The target is L-threonylcarbamoyladenylate synthase from a Saprospiraceae bacterium.

Target sequence: MQNYLDDLNFVADLLLDNKVILSPTDTVWGLGCNAMSQIAVNKIYEIKQRDSDKPFILLVNSIEQLKKYIKHVHPRIETLIHFHQRPLSIVYEANGHLPTYLKNKDNTVAIRVTKNQMLIDLINKINQPLVSTSANIQGSPTPSKYEEVQSNILEKVDYIFKSERKSQDSNPPSMLIKFDEEGELIFLRK

Starting minibinder: SEEELAEELQTAIDMAKLYLLYMIAEIKERGGEMTPEQLRQRVEDVIDFGRELARLLEEFEDEPDKEESIEKLEEFLERYQERRRRRR

Predicted starting complex, target first:
Amino acid sequence: MQNYLDDLNFVADLLLDNKVILSPTDTVWGLGCNAMSQIAVNKIYEIKQRDSDKPFILLVNSIEQLKKYIKHVHPRIETLIHFHQRPLSIVYEANGHLPTYLKNKDNTVAIRVTKNQMLIDLINKINQPLVSTSANIQGSPTPSKYEEVQSNILEKVDYIFKSERKSQDSNPPSMLIKFDEEGELIFLRK
Amino acid sequence: SEEELAEELQTAIDMAKLYLLYMIAEIKERGGEMTPEQLRQRVEDVIDFGRELARLLEEFEDEPDKEESIEKLEEFLERYQERRRRRR
């Protein structure tokens, strides 16, 4: 737990100072920032050349933190969050505690309760959700390993995690789902 | 590429596994609100789904055509989702 190659106190200070990071995640290397920093979120949109009306996925550290931002989590959904093995992002109806720039036009938001312990610890330190998106310019292939991240992205971030740069482990991308008004699970393919 | 197809097949398998988990979670969390007949039907759906998924996975062990396997899994999942929607 305290064996991180990266100084998480330092990284947390950067995130609270509106900075953008490049980190490993439970899926691929990603661009991240404090979700409550509109400045940092806008910077990620600029780096990715991404349309600002397409919100990012948010990472939270627990079901307890998740419940702070959405209207309702049914117990059967908590079961999925607890027992799933592949990273899982779920589209929820927001409860009004998230700024408009984080939400879709229909007042929904995609959130993943991360199981990556380093990210859990980092989110604990900033006590706010972490924006997470793949480390590629819109339309370019998603990098699966650190060495595939383009240099123009590396030049624009404020901090690049030292850990896992040499990892050859292949992590599957997250699944994205939602539930309709009748509670039926709907798979949303990228 | 062959690597992309392998990832797509694993994704289709993972979708089926997640759906099965959700069917079980529904019984666990909402079973007390169901009549015995509704509960019986939900349990039978889980059993039938699990048996068919197991048969498909066994078939895939020697599967030479990942595209066909992906298609079978997607059609299988869509059939069960449609069937359950009609029973609501």

All structures and outcomes below are computed predictions, and none has been tested by experiment.

## Candidate 1: positions 22 and 26

The binder's first helix received valine in place of Tyr22 and leucine in place of Glu26. Tyr22 had rested against the target's Arg76, Leu80, Phe179 and Leu185, hydrogen bonding to Arg76 and the Gly183 backbone, while Glu26 only grazed Arg76. Per the model, the pair probably impairs recognition severely, and the starting sequence remained the working design. No reliable binding geometry emerged. Valine may be too short to fill the tyrosine's site, though the two substitutions were not separated.

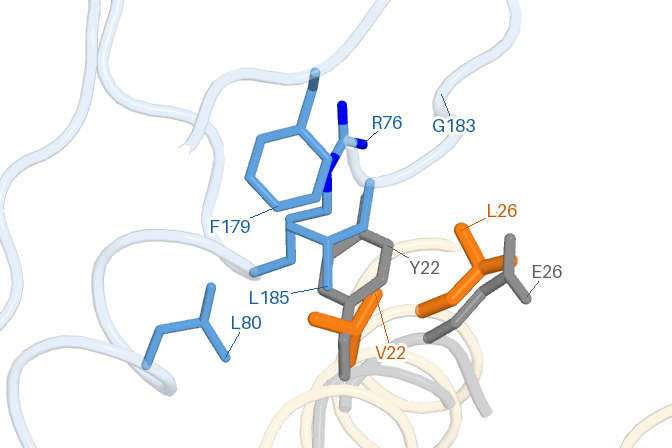
Valine in place of Tyr22 and leucine in place of Glu26 near target Arg76, Leu80, Phe179 and Leu185, with old side chains gray, new ones orange and target residues blue. The close-ups each come from a single predicted structure, whose polar contacts are dashed; the text follows the consensus of the predictions, so the two can differ.

## Candidate 2: position 81

Phenylalanine went in place of Gln81, a third-helix residue hydrogen bonded to the backbone of target Leu185. The model expected binding to fall, and glutamine stayed. The ring reached target Phe187, but binder Tyr19 lost its contact with that residue and its hydrogen bond to target Glu184. The newcomer may have disturbed a useful neighbor.

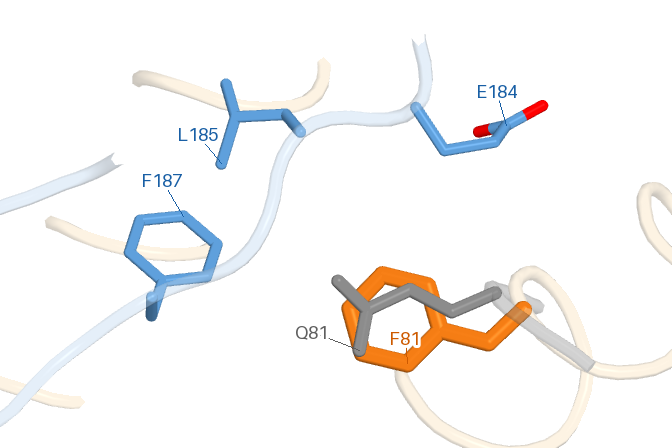
Phenylalanine in place of Gln81, with target Glu184, Leu185 and Phe187.

## Candidate 3: position 15

Arginine was tried in place of Met15, which lay against target Phe187 from the first helix. This variant was predicted to perform better than the working design and replaced it. Arginine kept the Phe187 contact, and binder Lys17 gained a hydrogen bond to target Gln85. Arginine's long stem can cover a ring while its tip donates hydrogen bonds, which may suit this spot.

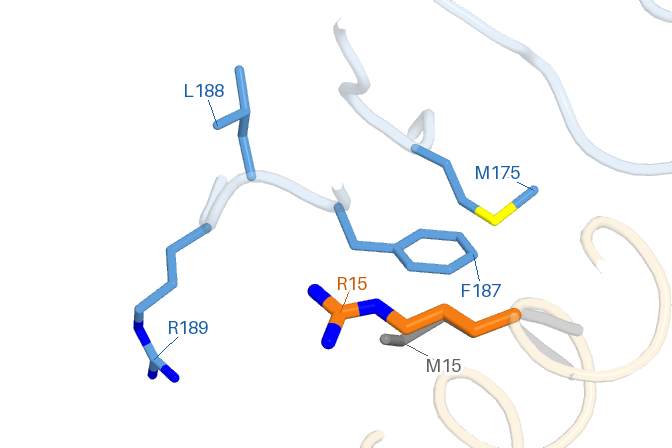
Arginine in place of Met15, with target Met175, Phe187, Leu188 and Arg189.

## Candidate 4: position 14

Glutamate was put in place of Asp14, the first helix's salt-bridge partner for target Arg86. Its predicted effect was to reduce binding, so aspartate was retained. Glutamate still touched Arg86 but formed no salt bridge, suggesting that the extra methylene carried the charge out of position.

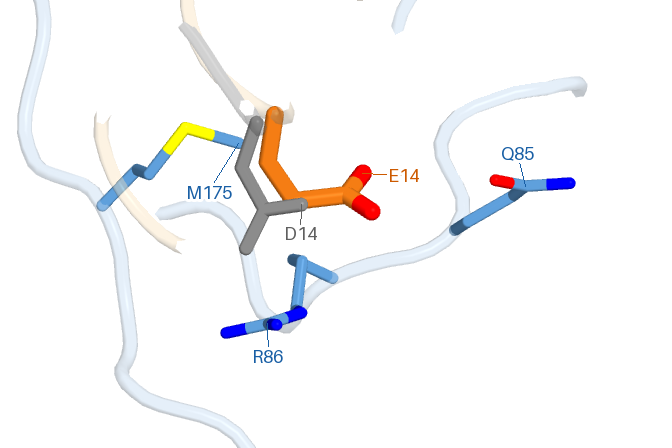
Glutamate in place of Asp14, with target Gln85, Arg86 and Met175.

## Candidate 5: position 66

The third helix received leucine in place of Lys66, which had no lasting contact with the target. The substitution was a predicted improvement for binding and joined the working design. Leucine also stayed clear of the target. Elsewhere, binder Asp14 reached target Met175 and binder Glu26 paired with target Arg76, while the hydrogen bonds from binder Lys17 and Gln81 disappeared. Any benefit was presumably indirect, and the contacts do not explain it.

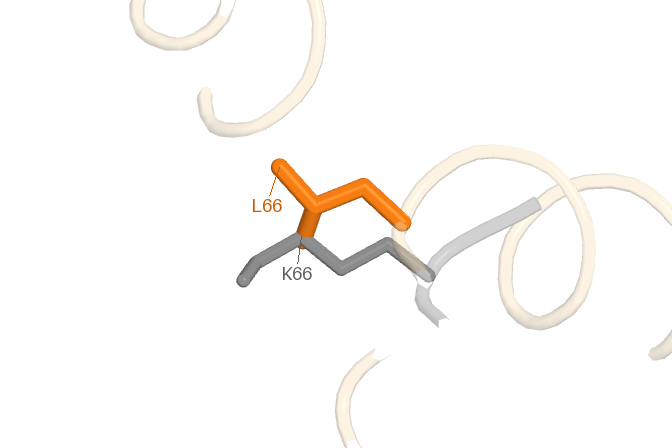
Leucine in place of Lys66, with no target residue near enough to show.

## Candidate 6: position 15

Tryptophan went in place of Arg15, which by then both touched target Phe187 and hydrogen bonded to the Leu188 backbone. Per the model, this probably impairs recognition, and arginine stayed. Tryptophan spread across target Met175, Phe187 and Arg189 but lacked the backbone bond. Since methionine had also trailed arginine, a flexible hydrogen-bond donor seemed more useful here than hydrophobic bulk.

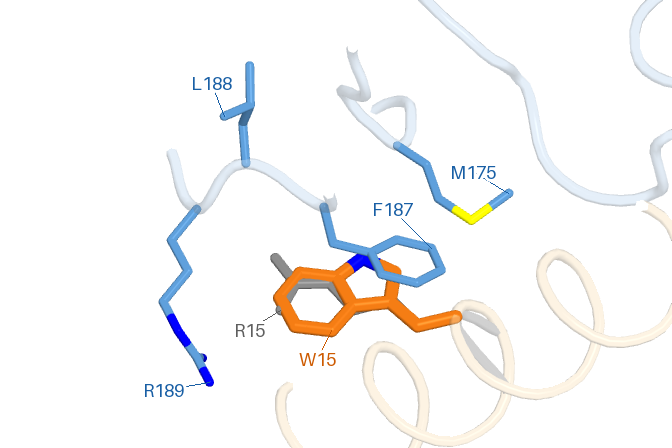
Tryptophan in place of Arg15, with target Met175, Phe187, Leu188 and Arg189.

## Candidate 7: position 22

Lysine was tried in place of Tyr22, whose ring sat among target Arg76, Leu80, Phe179 and Leu185. The model expected binding to fall steeply, and the candidate was dropped. The binder could not be placed with confidence. Lysine probably filled this largely hydrophobic site poorly while bringing a positive charge close to Arg76.

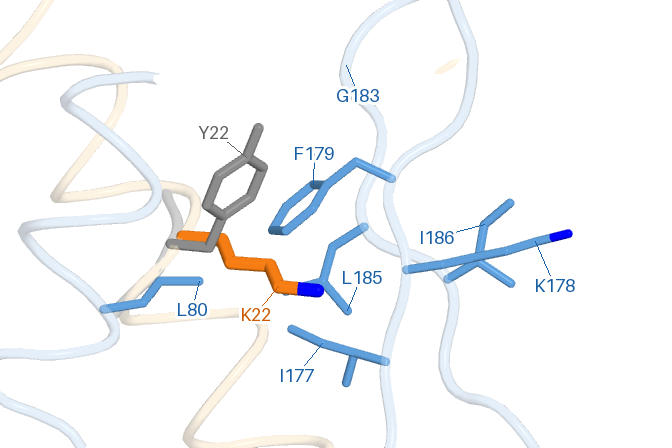
Lysine in place of Tyr22, overlaid on the earlier design's pose, with target Leu80, Ile177, Phe179 and Leu185.

## Candidate 8: position 17

The first helix received arginine in place of Lys17, which now only brushed target Gln85. The variant was predicted to perform on par with the working design and was not adopted. Arginine made the same glancing contact, as might be expected for a like-for-like exchange at the rim.

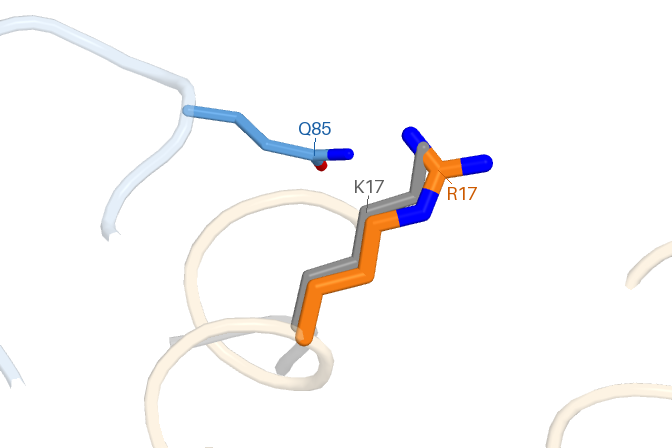
Arginine in place of Lys17, with target Gln85.

## Candidate 9: position 26

Serine went in place of Glu26, which leaned on target Arg76 and formed a salt bridge with it. This did essentially nothing to predicted binding, and glutamate stayed. Serine hardly reached Arg76, but binder Glu29 took over the salt bridge, which may have offset the loss.

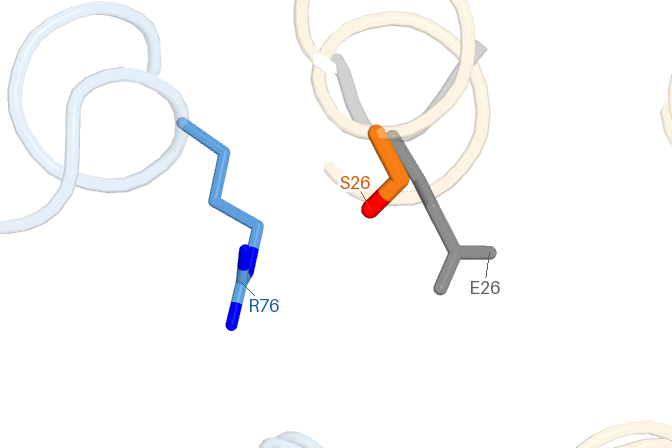
Serine in place of Glu26, with target Arg76.

## Candidate 10: position 18

Isoleucine was put in place of Leu18, which nestled among target Leu88, Met175, Ile177, Leu185 and Phe187 in the middle of the interface. The model marked it as a setback for binding, so leucine was kept. Isoleucine held Met175 and Phe187 but traded the others for Leu80 and His84. Branching nearer the backbone apparently gave the wrong shape for this pocket, despite equal size.

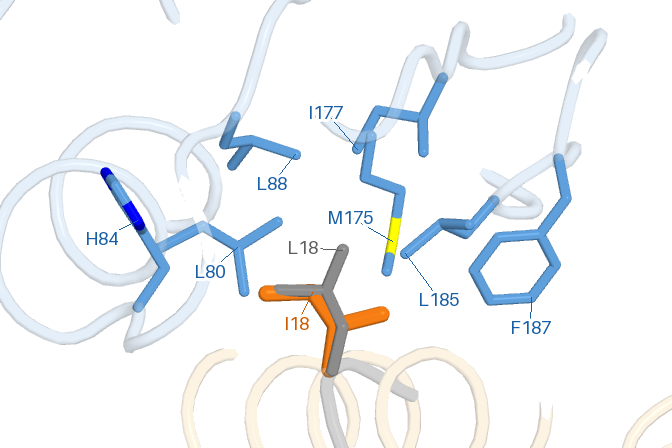
Isoleucine in place of Leu18, with target Leu80, His84, Leu88, Met175, Ile177, Leu185 and Phe187.

## Candidate 11: position 21

Arginine was tried in place of Leu21, a first-helix residue covering target Leu80 and Phe83. Per the model, it probably weakens recognition, and it was not carried forward. Arginine only skimmed those residues and Gln85, likely because a charged side chain prefers solvent to this hydrophobic patch.

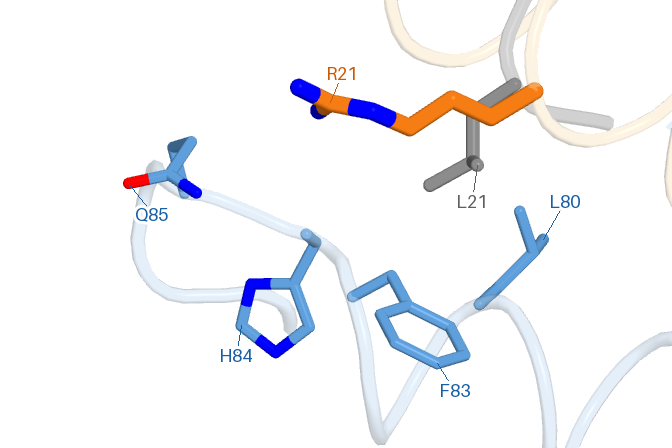
Arginine in place of Leu21, with target Leu80, Phe83, His84 and Gln85.

## Candidate 12: position 25

The first helix received leucine in place of Ala25, which sat against target Thr79. The model expected binding to drop, and alanine remained. Leucine added a contact with target Leu80, but binder Leu18 lost target Leu88 and binder Leu21 lost target Phe83. The larger side chain may have nudged the helix out of its seat.

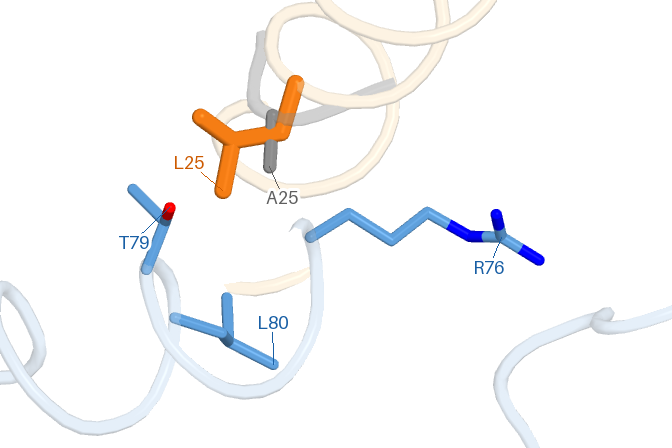
Leucine in place of Ala25, with target Arg76, Thr79 and Leu80.

## Candidate 13: positions 22 and 29

Phenylalanine went in place of Tyr22, and aspartate in place of Glu29. Besides its ring contacts, Tyr22 hydrogen bonded to target Arg76 and the Gly183 backbone, while Glu29, further along the helix, touched target Pro75 and Arg76. The variant was predicted to outperform the working design, and both substitutions were carried forward.

Phe22 kept target Leu80, Phe179 and Leu185 without the hydrogen bonds. Asp29 kept its predecessor's contacts and formed a salt bridge with Arg76, as binder Glu26 lost its own. Neither substitution can be credited alone, but the ring at position 22 appeared to matter more than the hydroxyl.

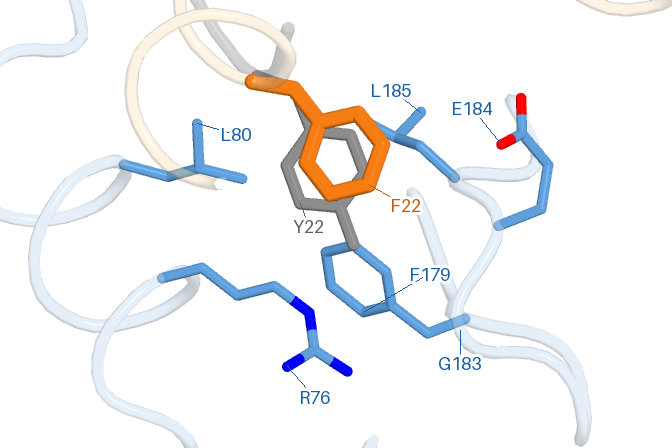
Phenylalanine in place of Tyr22, with target Arg76, Leu80, Phe179, Gly183 and Leu185.

## Candidate 14: position 76

Leucine was put in place of the binder's Phe76, a third-helix residue with no persistent target contact. Predicted binding was essentially unchanged, and phenylalanine stayed. Leucine likewise remained off the interface, and a new salt bridge between binder Arg84 and target Glu184 brought no evident gain.

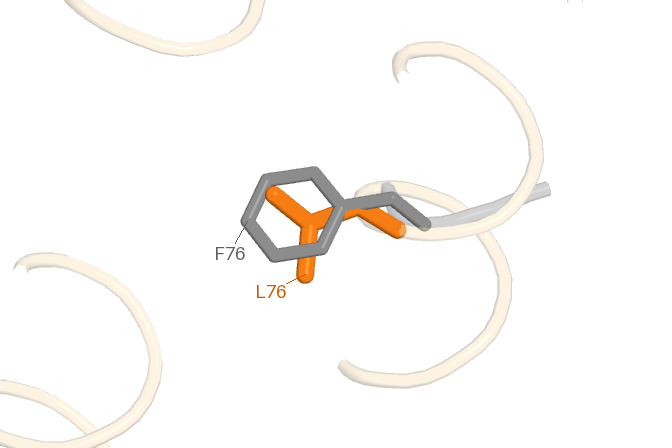
Leucine in place of binder Phe76, with no target residue close enough to draw.

## Candidate 15: position 38

The second helix received glutamate in place of Gln38, which did not engage the target. The substitution was computed to be neutral for binding and was not kept. Glutamate made no steady contact either, so its charge probably had little to act on.

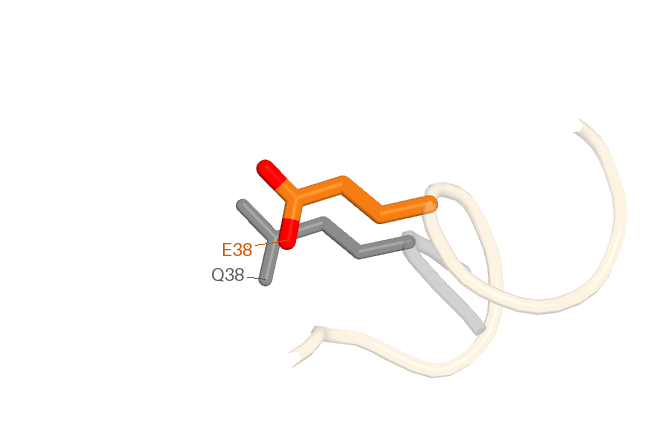
Glutamate in place of Gln38, with no target residue in range.

## Candidate 16: positions 17 and 21

Glutamate was tried in place of Lys17, and phenylalanine in place of Leu21. Lys17 had grazed target Gln85, and Leu21 had covered target Leu80 and Phe83. Per the model, the pair probably impairs recognition, and the working design stood. Glu17 had no stable contact, and Phe21 only brushed Leu80. Losing the hydrophobic patch, as with arginine at position 21, is a plausible cause, though Glu17 may have contributed.

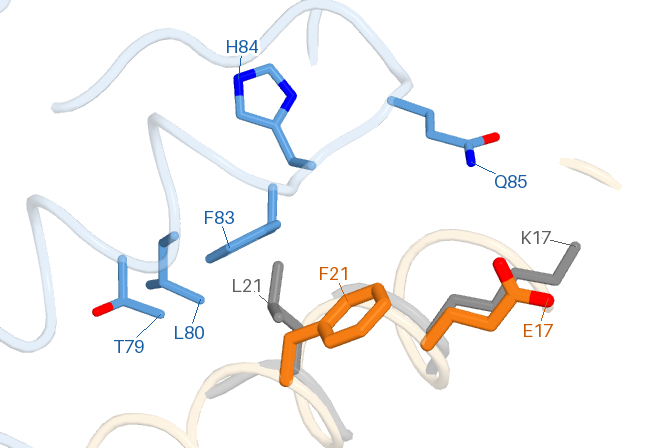
Glutamate in place of Lys17 and phenylalanine in place of Leu21, with target Leu80, Phe83 and Gln85.

## What the predictions favor

The best design was candidate 13, which carried Arg15, Phe22, Asp29 and Leu66 and was predicted to bind far better than the starting minibinder.

Final sequence: SEEELAEELQTAIDRAKLYLLFMIAEIKDRGGEMTPEQLRQRVEDVIDFGRELARLLEEFEDEPDLEESIEKLEEFLERYQERRRRRR

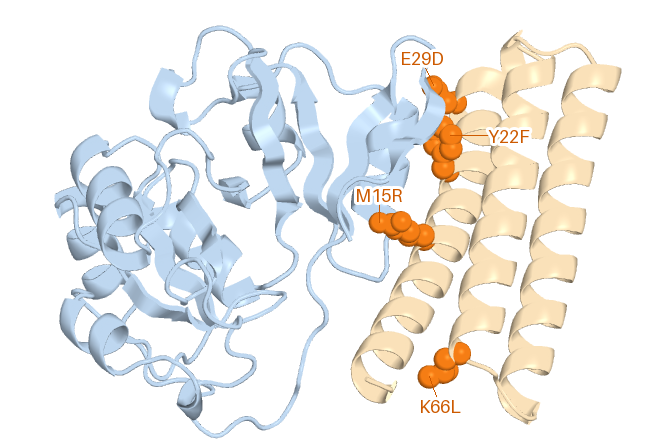
The final complex, with the target pale blue, the binder pale orange and side chains that differ from the start as orange spheres.

The predictions favor a binder whose first helix presents a well-fitted hydrophobic face: leucine at 18 for the pocket around target Ile177, leucine at 21 over target Leu80 and Phe83, an aromatic ring at 22 against target Phe179 and Leu185, and a small residue at 25 beside target Thr79. Binder Tyr19 and Leu77 help cover target Phe187.

Around that core, they favor aspartate at 14 for target Arg86, an acidic partner such as Asp29 for target Arg76, and arginine at 15 to lie on target Phe187 and hydrogen bond to the Leu188 and Arg189 backbone. Away from the interface, leucine at 66 was preferred for unclear reasons.

They disfavor positive charge at 21 or 22, isoleucine at 18, a longer acid at 14, and added hydrophobic bulk at 15, 25 or 81, where new contacts came at the expense of existing ones.